Researcher: How does a binder grip a helical surface where leucines, alanines and a valine lie among charged side chains? It has to cover nonpolar groups without stranding charges away from water. Our target is the DUF2007 domain-containing protein from Hirschia baltica, possibly one domain of it, and our binder is a nanobody.

Target sequence: MIEILRTNDPVKLSYAMTLLTEAGCDPFQADQFTSSIEGSIGAIPRRILVPDDRVDAARLALKVLEENE

Starting nanobody: EVQLVESGGGLVQAGGSLRLFCAASGFTSDALLQAWLRQAPGKRREWVALILRSGRPAYADSVKDRFTISRDNAKNTVSLQMNSLKPEDTAIYFCARYYPGMPLLWGQGTQVTVSS

In silico complex, binder last:
């Protein structure tokens, strides 16, 4: 599993998970328990990982996210 | 083996239009992602436009509102309509496709030259 996105923006995180799933990259959201402390989501970034053989496709799919920024 | 073939490139005056096509030679399943990239002389290859299996398109900022990516599943083709061309759009344009269980596939490229 390779990290392809790290963000503290929950909207960006949710959108990226949707894009990567739609592109068939089998994304995995790591560090879900880092937000178990209330009010700390913005201070601790969350990560999305993909299988090694999907990294090239995942980086292309995430260009959709950069276009909308 | 599946191969991608680009066509439609050429020489055009600034402000003009071209339409590129990307066809797959050989039968294949549904592509999960299809994209156009370009490489200008002395630069790294950069993405231009992509379309997801859902039909959702995305564009690089430098071509937004000027280029339109489209697909025709019946013909197994993807096209790039390029309007309001500028000399900075001069590059070799490549199509790419991602199929399940395969590495990212690339075409050989088609030259687009925009003269001032």

Modeller: All structures and binding effects discussed here are predicted rather than measured. Numbering is sequential along each chain, not by an antibody scheme.

Researcher: What does leucine 50 to methionine do in the binder's CDR2 loop?

Modeller: It is expected to make little difference. Neither version has a reliable placement on the target, so there are no contacts to interpret.

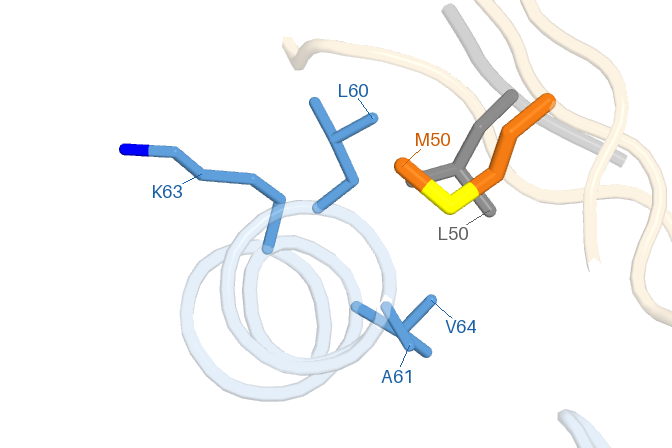
Leucine 50 to methionine, with the old side chain gray, the new one orange, and target Leu60, Ala61, Lys63 and Val64 blue. The close-ups each come from a single predicted structure, whose polar contacts are dashed; a bond that most other predictions lack is treated as absent in the text.

Researcher: And arginine 56 to serine, also in CDR2?

Modeller: That is expected to hurt. It removes a long, positive side chain, but with the binding geometry unresolved, the cause is uncertain.

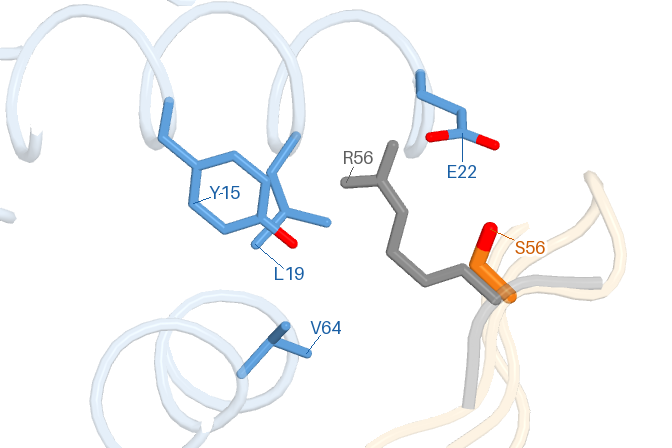
Arginine 56 to serine, with target Tyr15, Leu19, Glu22 and Val64.

Researcher: What about its neighbour, proline 57 to serine?

Modeller: No real effect is expected. Serine allows more backbone freedom, yet the docking remains unsettled.

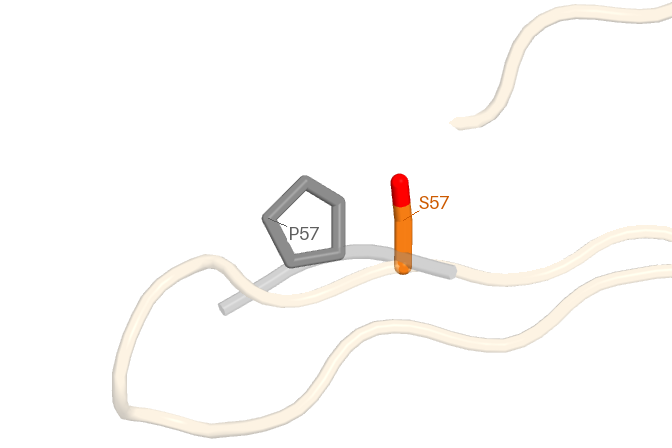
Proline 57 to serine, with no target residue near enough to draw.

Researcher: In CDR1, how does leucine 32 to methionine fare?

Modeller: The prediction is neutral. An unbranched nonpolar chain here leaves the nanobody's placement in doubt.

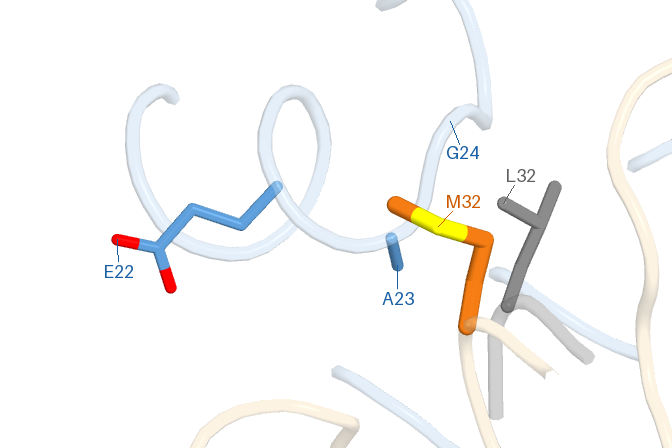
Leucine 32 to methionine, with target Glu22, Ala23 and Gly24.

Researcher: And leucine 33 to methionine, beside it?

Modeller: It should neither help nor hurt, and again no dependable contacts emerge. The starting sequence remains the best design so far.

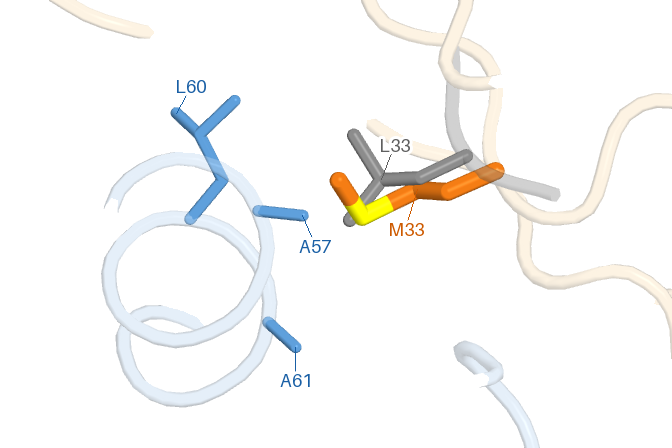
Leucine 33 to methionine, with target Ala57, Leu60 and Ala61.

Researcher: What happens with leucine 104 to isoleucine, in CDR3?

Modeller: This edit is expected to help, and it carries forward. A credible complex now appears, with Ile104 against target Asp56. Isoleucine branches closer to the backbone and may steady the loop, though there are no trustworthy earlier contacts for comparison.

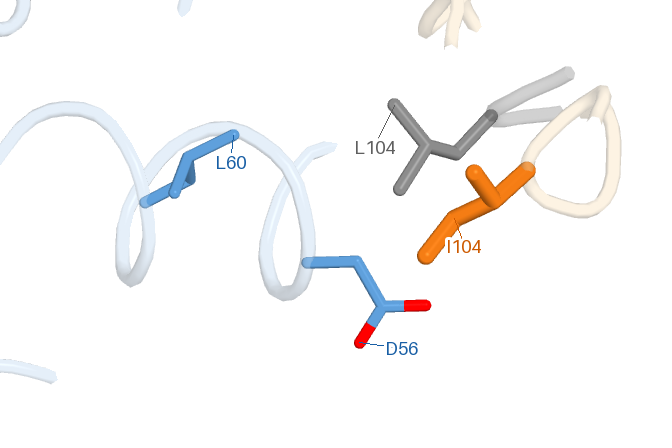
Leucine 104 to isoleucine, with target Asp56 and Leu60.

Researcher: On that background, what about leucine 33 to valine?

Modeller: Valine is expected to help, so it joins Ile104. Leucine touches target Ala57, Leu60 and Ala61, while valine keeps Ala57 and Leu60. Elsewhere, binder Trp47 gains contact with target Val64, and the backbone hydrogen bond from binder Gly101 to target Asp53 shifts onto that residue's backbone. A shorter side chain may let the surrounding surfaces settle together.

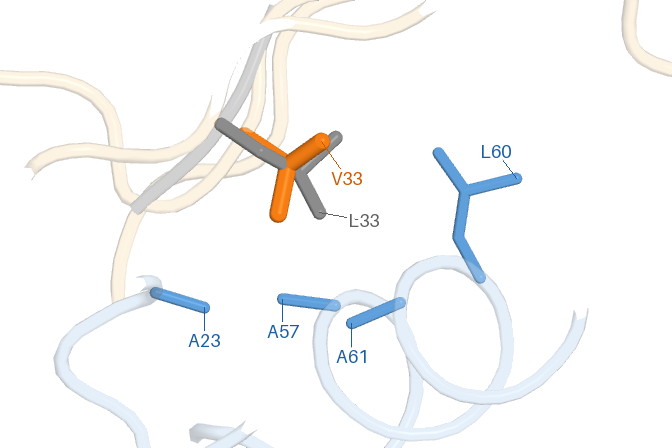
Leucine 33 to valine, with target Ala23, Ala57, Leu60 and Ala61.

Researcher: How does proline 100 to arginine in CDR3 compare?

Modeller: It is expected to hurt badly. Proline only grazes target Asp53 and Arg54, yet the variant has no dependable docking. Such light contacts hardly explain that. Perhaps proline shapes the loop, or target Arg54 repels the new charge.

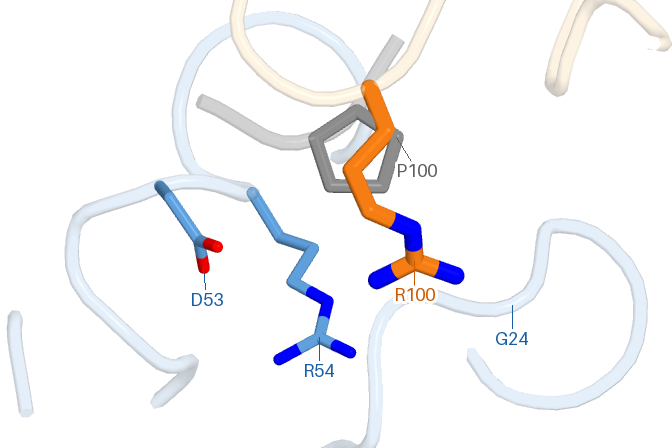
Proline 100 to arginine, with target Gly24, Asp53 and Arg54.

Researcher: Back in CDR2, what of leucine 52 to phenylalanine?

Modeller: Expect it to hurt a great deal. Leucine nestles against target Leu19, Glu22 and Ala23, whereas phenylalanine leaves the complex unresolved. Both are nonpolar, so the rigid, larger ring probably fits poorly.

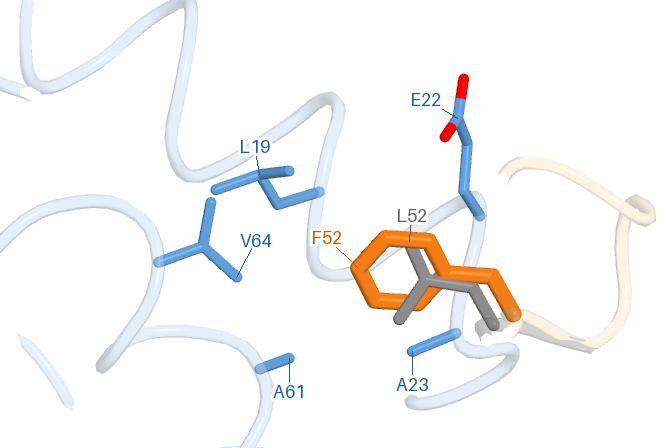
Leucine 52 to phenylalanine, with target Leu19, Glu22, Ala23, Ala61 and Val64.

Researcher: And arginine 56 to threonine?

Modeller: In this design, it is expected to hurt severely. Arginine hydrogen-bonds to target Tyr15 and lies against Glu22, forming a salt bridge. With short, uncharged threonine the placement becomes unreliable, suggesting that this design depends on those interactions.

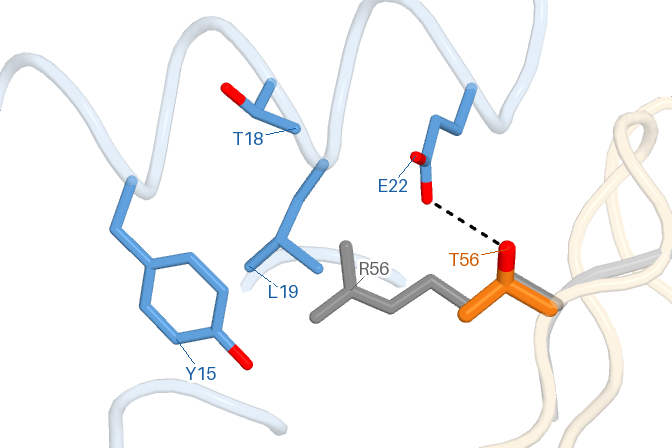
Arginine 56 to threonine, with target Tyr15, Thr18, Leu19 and Glu22.

Researcher: What about arginine 56 to leucine?

Modeller: That too is expected to hurt greatly. Leucine offers nonpolar bulk but can form neither the hydrogen bond nor the salt bridge, which may be why no clear binding arrangement survives.

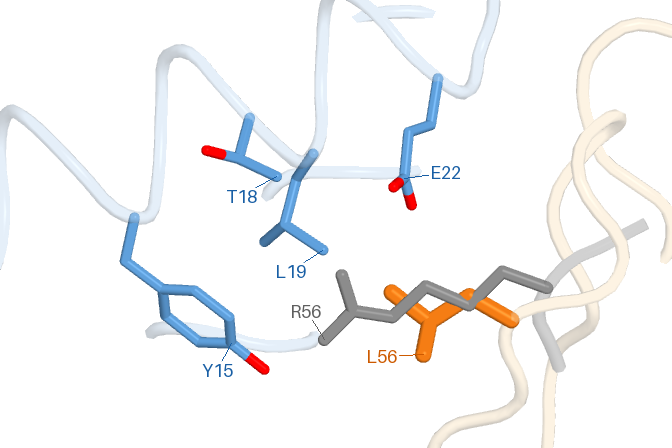
Arginine 56 to leucine, with target Tyr15, Thr18, Leu19 and Glu22.

Researcher: In CDR3, what does tyrosine 98 to arginine do?

Modeller: The prediction is that it hurts sharply. Tyrosine rests on target Asp56, Ala57 and Leu60, and arginine leaves the docking uncertain. Although it could in principle pair with Asp56, a long, charged chain may suit the nonpolar neighbours poorly.

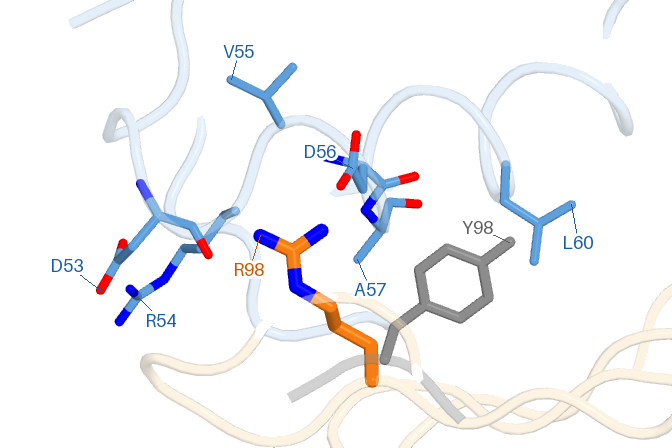
Tyrosine 98 to arginine, overlaid on the earlier design's pose, with target residues including Asp56, Ala57 and Leu60.

Researcher: How about leucine 52 to proline?

Modeller: Proline is expected to hurt heavily. Leucine's fit against target Leu19, Glu22 and Ala23 gives way to an unresolved complex. Proline has less reach and restricts the backbone, so it may distort CDR2.

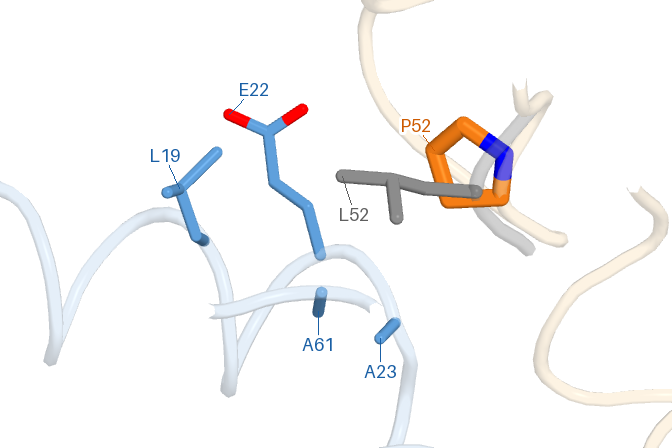
Leucine 52 to proline, overlaid on the earlier design's pose, with target Leu19, Glu22, Ala23 and Ala61.

Researcher: And tyrosine 98 to alanine?

Modeller: This one is expected to help, and with Val33 and Ile104 it makes the best design so far. Alanine keeps contact with target Ala57 but gives up Asp56 and Leu60. Around it, binder Leu32 trades target Arg54 for Ala23, binder Val33 reaches target Ala61, and binder Ala35 meets target Leu60. Meanwhile, binder Trp47 and Leu50 lose target Glu67 and Leu60, respectively. Removing the ring plausibly lets CDR1 sit more snugly against the helices, room that arginine would not provide.

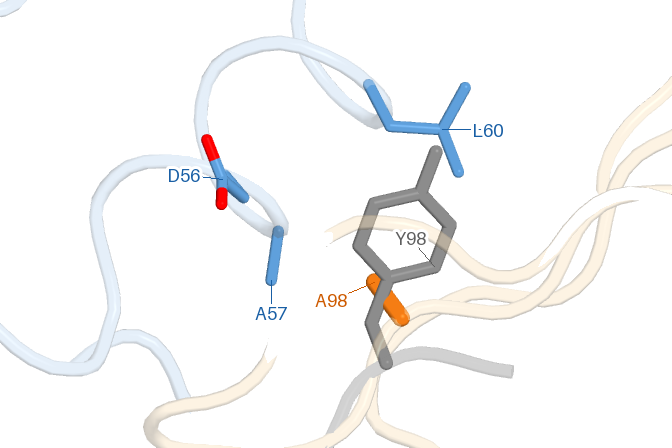
Tyrosine 98 to alanine, with target Asp56, Ala57 and Leu60.

Researcher: With Ala98 in place, what does arginine 56 to threonine do?

Modeller: Now little change is expected, and Arg56 stays. Here arginine has its salt bridge to target Glu22 but no hydrogen bond to Tyr15, and threonine makes its own hydrogen bond to Glu22. The rearranged interface may rely less on arginine, so the same edit can fare differently as the rest of the binder changes.

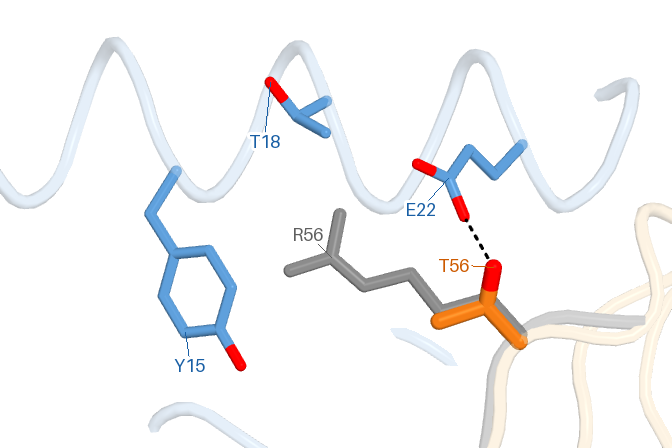
Arginine 56 to threonine, with target Tyr15, Thr18 and Glu22.

Researcher: What about methionine 102 to arginine, in CDR3?

Modeller: It is expected to leave binding much the same, so methionine stays. Either side chain merely brushes target Asp56, and the added positive charge forms no salt bridge.

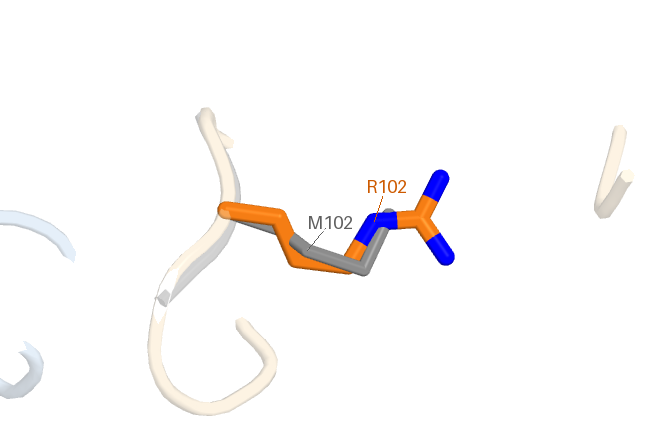
Methionine 102 to arginine, with no target residue near enough to draw.

Researcher: Which design comes out best overall?

Modeller: The one combining leucine 33 to valine, tyrosine 98 to alanine and leucine 104 to isoleucine. It is predicted to be far better than the start, with moderate confidence in its interface.

Its sequence: EVQLVESGGGLVQAGGSLRLFCAASGFTSDALVQAWLRQAPGKRREWVALILRSGRPAYADSVKDRFTISRDNAKNTVSLQMNSLKPEDTAIYFCARAYPGMPILWGQGTQVTVSS

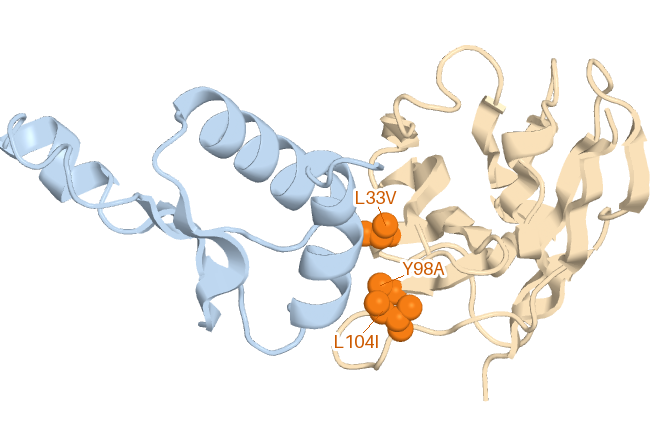
The whole final complex, with the target pale blue, the binder pale orange, and side chains that differ from the start as orange spheres.

Researcher: So what does this target want from a binder?

Modeller: The predictions favor compact nonpolar side chains against target Ala57, Leu60 and Ala61: valine at binder position 33, alanine at 98 and isoleucine at 104. Further along that helix, binder Trp47, Leu50 and Ala58 cover target Val64, while framework residues Leu37, Glu46 and Trp47 meet target Lys63 or Asn68, though no variant tests the framework.

On the other helix, they favor binder Leu52 against target Leu19, Glu22 and Ala23, and a polar partner for Glu22 at binder position 56. Arginine serves there, with threonine matching it only once Ala98 is present. Backbone hydrogen bonds also tie binder Arg53 and Ser54 to target Glu22, and binder Gly101 to target Asp53.

In the binder, the predictions argue against phenylalanine or proline at 52, arginine at 98 or in place of Pro100, and serine or leucine at 56, at least alongside Tyr98. Overall, they favor close fit over added bulk or charge.